Side-chain recognition between a minibinder and a helix-turn-helix domain protein

An isoleucine at the end of a target helix distinguished this site, for both helices of the 66-residue starting binder converged on it. The target was a helix-turn-helix domain protein from Gammaproteobacteria.

Target sequence: MKIGQVIKTLRLQRKMTQEQIALEADMATSNVSRIEKGLRQPSQKVLWKLAEALNTSPAIIYAASEQPDGNILDFLEKIKYEEINASYIKKNKKMSESIISKDAQLILKLYSELSPKNKFLLLEQLKTLHKWQEKPHQAN

Starting binder: SREAKIREIKSQMAKLAIQAYDTLEEAYALKNQGKEGSAEFSALSWKLFRLMFQVLIKDTEKQMLQ

Co-folded model of the target and the binder:
């Protein structure tokens, strides 16, 4: 029932095909399709394999499946967002410094250090300058 | 309403943060393979910066409503 909807949502968030998750979970692609459509319930063993392939746990899948249908996506987004925020503070700072350029790092740092009012003013000034560049015959 | 706009911004920030996390993991995997000079790595580096900045901009919009 809702377990299949949760599995599909998690798979799409990770940009995986049904074939990719079936390979990771050591099962037929058709079985993944049936589980996602709610035509078949996964056994505990199958659910564990799917959870591992999706880098999550059966507990999260069960908790999301217990949400009202309209809340499943919001519930999963909230958990993912909070996990990313915690990991971002500890891990992303170091890793991102090795991935993005020093100029990009400086831009992010300076922007972050501005007051909220000055952040807003900077963005408005950039928009204004960009619009002025789109008016080439003003030089005449 | 103001609260509805704030919830929408938080949802947009969450989606951007997920993409940033996935992008960072992809780029770091290429770095570990010694592919920092590849065109694919350069594209991921740019994408990561764009996503990180978009999150900061959304956070500014949220703060202006609070």
């Amino acid at each position: 029932m809702k377990i299949g909807q949760v599995i599909k949502t998690l798979r799409l968030q990770r940009k995986m095909t049904q074939e990719q998750i079936a390979l990771e979970a050591d099962m037929a692609t058709s079985n993944v399709s049936r589980i996602e459509k709610g035509l078949r319930q996964p056994s505990q063993k199958v659910l564990w394999k799917l959870a591992e392939a999706l880098n999550t746990s059966p507990a999260i899948i069960y908790a999301a499946s217990e949400q009202p249908d309209g809340n499943i996506l919001d519930f999963l987004e909230k958990i993912k967002y909070e996990e990313i925020n915690a990991s971002y503070i500890k891990k992303n700072k170091k890793m991102s410094e090795s991935i993005i350029s020093k100029d990009a790092q400086l831009i992010l740092k300076l922007y972050s250090e501005l007051s909220p009012k000055n952040k807003f003013l900077l963005l408005e000034q950039l928009k204004t300058l960009h619009k002025w560049q789109e008016k080439p015959h003003q030089a005449n | 309403s103001r609260e509805a706009k704030i919830r929408e911004i938080k949802s947009q920030m969450a989606k951007l943060a997920i993409q940033a996390y996935d992008t960072l993991e992809e780029a770091y995997a290429l770095k570990n393979q010694g592919k920092e000079g590849s065109a694919e790595f350069s594209a991921l580096s740019w994408k990561l910066f764009r996503l990180m900045f978009q999150v900061l901009i959304k956070d500014t919009e949220k703060q202006m409503l609070q």

All structures and binding outcomes here were computed, not measured. Each trial made one or more swaps in the template, the best binder up to that point.

Trial 1. Isoleucine in place of Ser45 was a predicted improvement. The serine had hydrogen-bonded to the backbone of target Ile99. Isoleucine gave up that bond but still lay against the residue, perhaps offering it a better nonpolar surface. Farther away, binder Lys10 gained a salt bridge to target Glu82. This variant became the template.

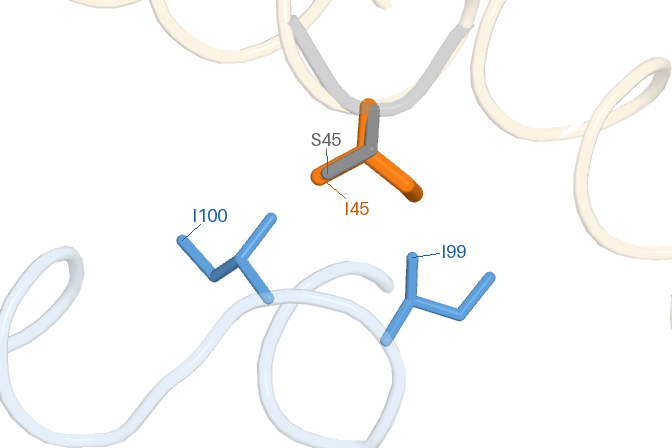
Isoleucine (orange) in place of Ser45 (gray) beside target Ile99 and Ile100 (blue), with the old binder laid onto the new pose. Throughout, dashed lines are the polar contacts of just the one model drawn; the text counts only contacts that most of the models share.

Trial 2. With lysine in place of Ala17, arginine in place of Lys31 and leucine in place of Phe41, predicted affinity fell steeply. No reliable complex emerged, and the swaps were dropped. In the template, Ala17 made a backbone hydrogen bond with target Asn92, Lys31 bonded to the backbone of target Ser98, and Phe41 grazed target Ile99.

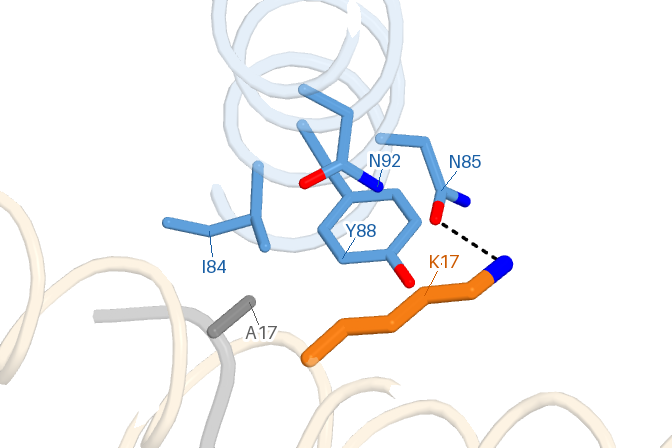
Lysine in place of Ala17, with target Ile84, Asn85, Tyr88 and Asn92.

Trial 3. The variant with serine in place of Leu24, tyrosine in place of Lys31 and tyrosine in place of Leu56 was predicted to bind far worse. It could not be placed with confidence, and the template stood. Leu24 had rested against target Asn92, Met95 and Ser96, a surface that a small, polar serine might cover poorly.

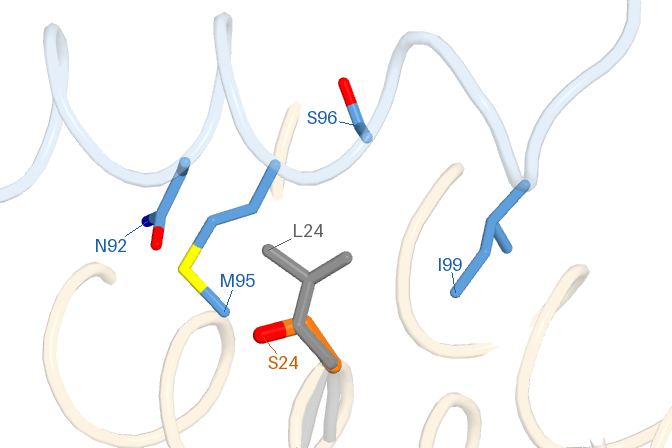
Serine in place of Leu24, overlaid on the template's pose near target Asn92, Met95 and Ser96.

Trial 4. Phenylalanine in place of Tyr21, with arginines in place of Ala27 and Phe41, appeared to hurt modelled binding severely. The variant found no dependable orientation and was discarded. Tyr21 had touched target Tyr88, Lys91 and Met95. The other two positions bordered target Ile99, plausibly a poor neighbour for long, charged side chains.

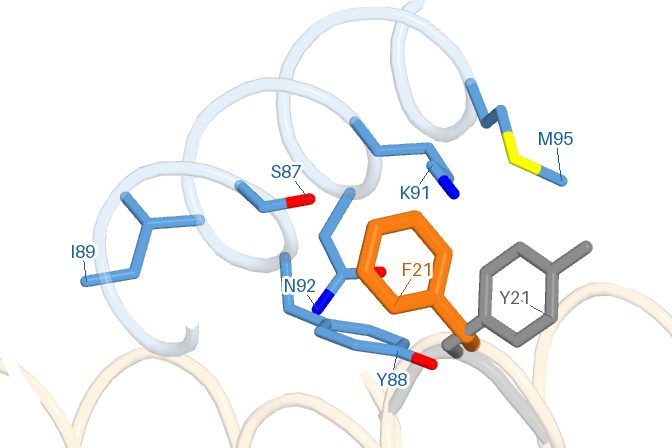
Phenylalanine in place of Tyr21, overlaid on the template's pose near target Tyr88, Lys91 and Met95.

Trial 5. Lysine in place of Ser11, leucine in place of Tyr28 and alanine in place of Leu48 amounted to a predicted draw. Position 11 still met target Tyr81. Leu28 kept target Ile99 but lost the tyrosine's hydrogen bonds to target Met95 and Ser98, and Ala48 fell short of target Ile100. Binder Ile45 now reached that residue, possibly compensating. The template was unchanged.

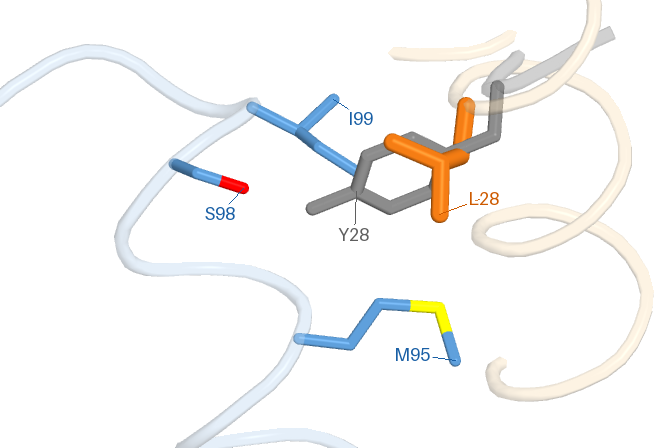
Leucine in place of Tyr28, with target Met95, Ser98 and Ile99.

Trial 6. With methionine in place of Tyr28, glutamine in place of Ile45 and asparagine in place of Thr60, computed affinity stayed about level. Position 28 again lost its hydrogen bonds, while Gln45 and Asn60 gained bonds to the target backbone at Ile99 and Pro116, respectively. Gains and losses may have cancelled, and none of the swaps was kept.

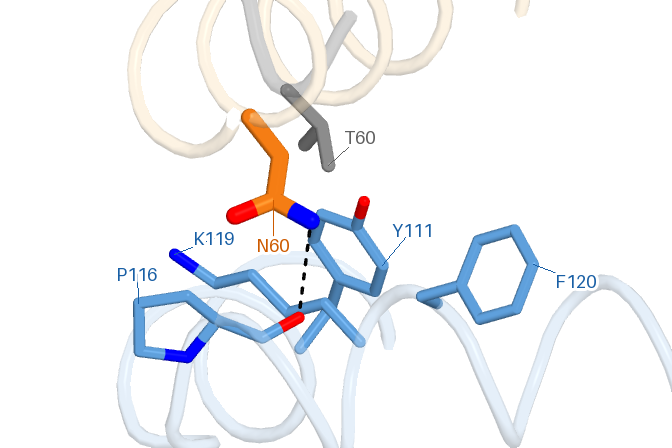
Asparagine in place of Thr60, with target Tyr111, Pro116 and Lys119.

Trial 7. The variant with glutamine in place of Leu24, leucine in place of Met52 and valine in place of Gln63 was expected to bind far worse. It gave no trustworthy complex and was set aside. Met52 had lain against target Ser96 and Leu108, and Gln63 had brushed target Pro116. As in trial 3, a polar residue at position 24 was a suspect, though not isolated.

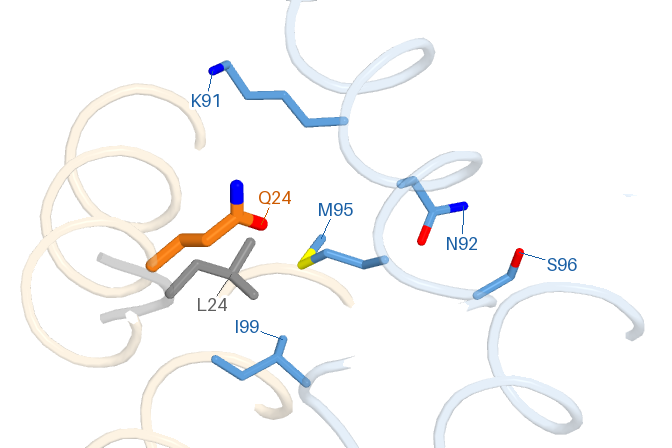
Glutamine in place of Leu24, overlaid on the template's pose near target Asn92, Met95 and Ser96.

Trial 8. Glutamate in place of Ala17 seemed to damage predicted binding greatly. This swap alone left the binder without a credible placement, so the template remained. The alanine had sat close to target Asn92, and the likely difficulty was fitting a long, charged group into so near an approach. Lysine may have met the same obstacle in trial 2.

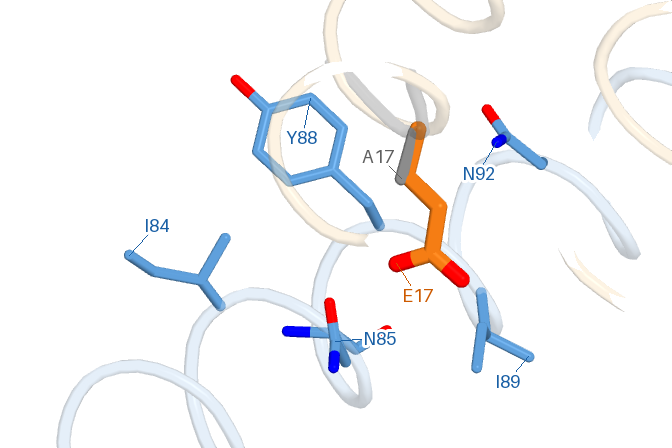
Glutamate in place of Ala17, with target Asn85, Tyr88 and Asn92.

Trial 9. Arginine in place of Lys31, alanine in place of Leu48 and methionine in place of Gln63 were a large predicted impairment, and were not kept. The complex was too uncertain to show new contacts. Since Ala48 had been tolerated in trial 5, suspicion fell more on position 31, beside target Ser98, although it was never changed alone.

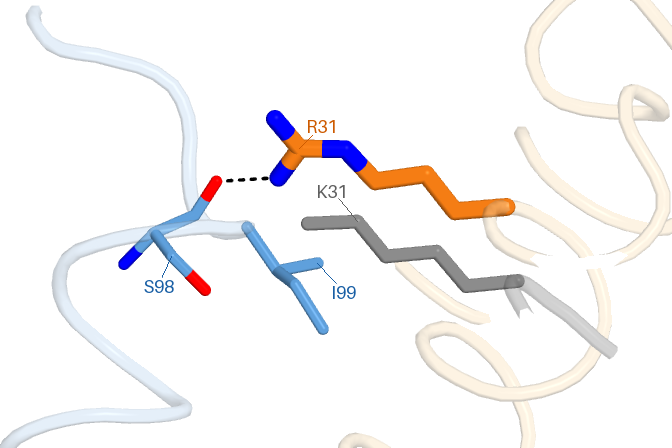
Arginine in place of Lys31, with target Ser98 and Ile99.

Trial 10. With arginine in place of Lys10, asparagine in place of Ala17 and tryptophan in place of Gln63, predicted affinity rose. The neutral amide of Asn17 hydrogen-bonded to target Asn85, and the residue also met target Tyr88. Trp63 settled against target Pro116, a pairing that often suits aromatic rings. Arg10 kept the salt bridge to target Glu82 but approached the like charge of target Lys78. All three entered the template, their separate contributions unresolved.

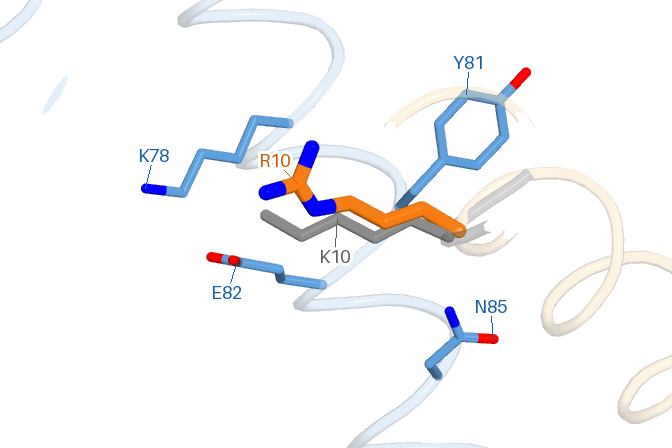
Arginine in place of Lys10, with target Lys78, Tyr81, Glu82 and Asn85.

Trial 11. The variant with tyrosine in place of Leu56 was modelled to bind about as well as the template. The ring kept the leucine's contacts with target Leu108 and Tyr111 and extended to target Ser112. There was evidently room for it, but the extra contact brought no clear benefit, and leucine stayed.

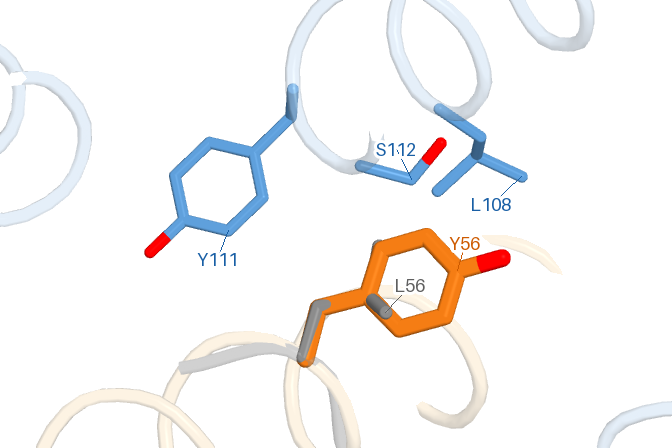
Tyrosine in place of Leu56, with target Leu108, Tyr111 and Ser112.

Trial 12. Proline in place of Leu48 appeared to weaken computed binding sharply, and was rejected. Contact with target Ile100 became marginal, and distant binder Arg7 lost a salt bridge to target Asp74. Because alanine had been tolerated here, the probable cause was distortion of the second helix by proline, which lacks a backbone amide hydrogen.

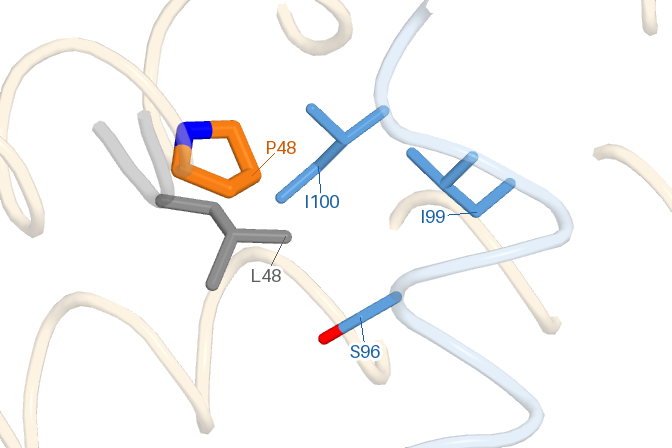
Proline in place of Leu48, with target Ser96, Ile99 and Ile100.

Trial 13. Lysine in place of Arg10, with serines in place of Lys15 and Ile45, gave a predicted improvement and a new template. Lys10 held target Glu82 without crowding target Lys78, Ser45 recovered its bond to the backbone of target Ile99, and position 15 made no lasting contact before or after. Relief of repulsion may have helped. Given trial 1, the return to Ser45 was not necessarily a gain in itself.

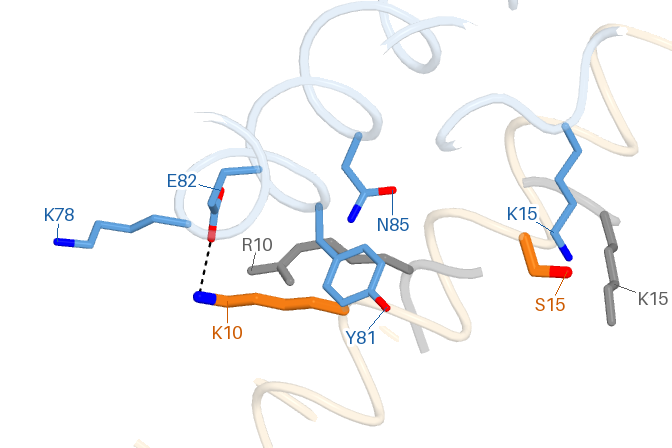
Lysine in place of Arg10 and serine in place of binder Lys15, with target Lys78, Tyr81 and Glu82.

Trial 14. With glycine in place of Ala14, tyrosine in place of Phe41 and alanine in place of Val55, expected affinity fell. Gly14 lost the alanine's packing against target Tyr81 and Ile84, and Ala55 no longer reached target Ile89, whereas Tyr41 still met target Ile99. Lost nonpolar contact or a more flexible helix could have been responsible. The template was retained.

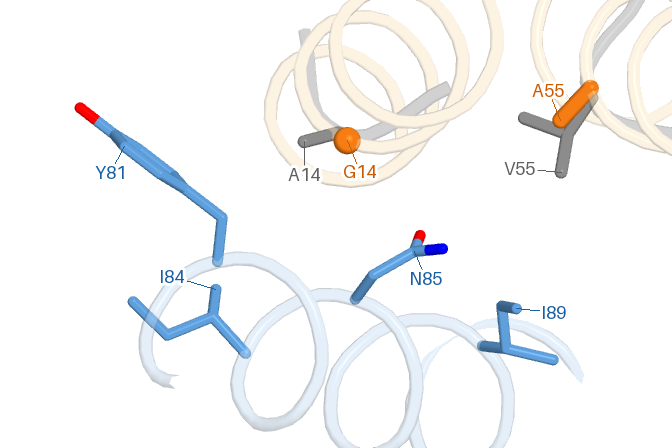
Glycine in place of Ala14 and alanine in place of Val55, with target Tyr81, Ile84 and Ile89.

Trial 15. The variant with serine in place of Asn17, isoleucine in place of Ala20 and asparagine in place of Tyr21 was predicted to bind worse, and was dropped. Ser17 lacked the hydrogen bond to target Asn85. Asn21 bonded to target Lys91 but surrendered the ring's contacts with target Asn55 and Met95. These losses apparently outweighed the closer fit of Ile20 against target Asn92.

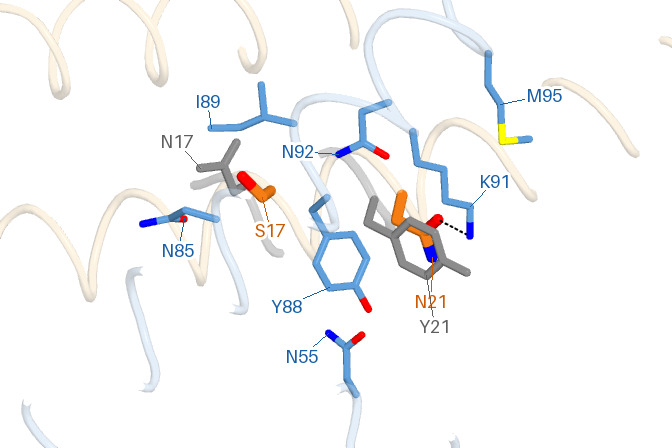
Asparagine in place of Tyr21 and serine in place of Asn17, with target Asn85, Tyr88, Lys91 and Met95.

Trial 16. Histidine in place of Arg7, methionine in place of Glu25 and phenylalanine in place of Leu56 seemed to help modelled binding, and all were kept. Glu25 had sat near the like charge of target Glu24, whereas neutral Met25 lay against target Met95. His7 kept target Tyr81 but lost a salt bridge to target Glu77. Phe56 reached target Ser112, as tyrosine had done without benefit, so position 25 offered a plausible but unproven explanation.

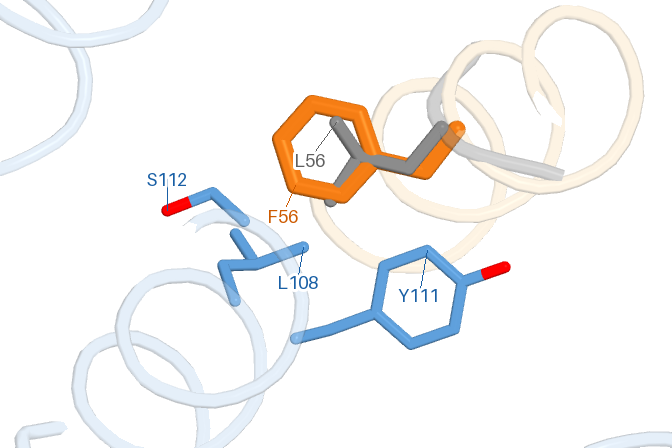
Phenylalanine in place of Leu56, with target Leu108, Tyr111 and Ser112.

The design from trial 16 was the best overall, with a confidently modelled interface and far better predicted binding than the start. It differed from the start in carrying His7, Ser15, Asn17, Met25, Phe56 and Trp63.

Final binder: SREAKIHEIKSQMASLNIQAYDTLMEAYALKNQGKEGSAEFSALSWKLFRLMFQVFIKDTEKWMLQ

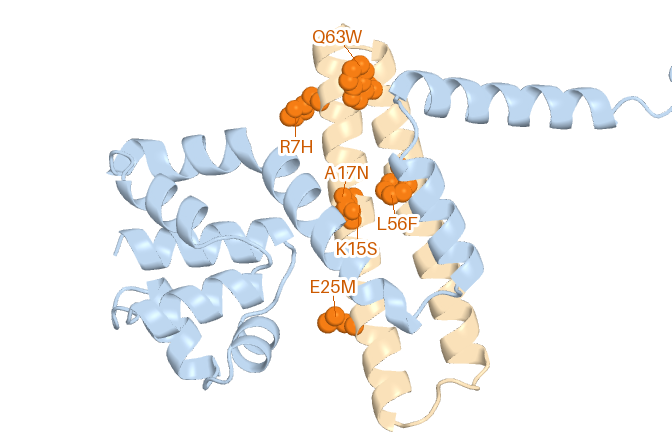
The whole final complex, with the target pale blue, the binder pale orange and side chains that differ from the start as orange spheres.

The predictions favored a largely nonpolar binder face: Leu24, Met25, Ala27 and Phe41 around target Met95 and Ile99, and Phe49, Met52, Phe53 and leucine or an aromatic residue at position 56 along target Leu108 and Tyr111. The best designs also set Tyr21 against target Tyr88 and Trp63 against target Pro116. Their polar contacts paired Lys10 with target Glu82, Asn17 with target Asn85 and Lys31 with target Ser98. Binder positions 28 and 45 accepted varied chemistry.

The clearest things to avoid in the binder were glutamate at position 17 and proline at 48. Combined swaps argued, less firmly, against lysine at 17, polar residues at 24, arginine beside target Ile99, replacing Lys31, and shrinking Ala14, Tyr21 or Val55.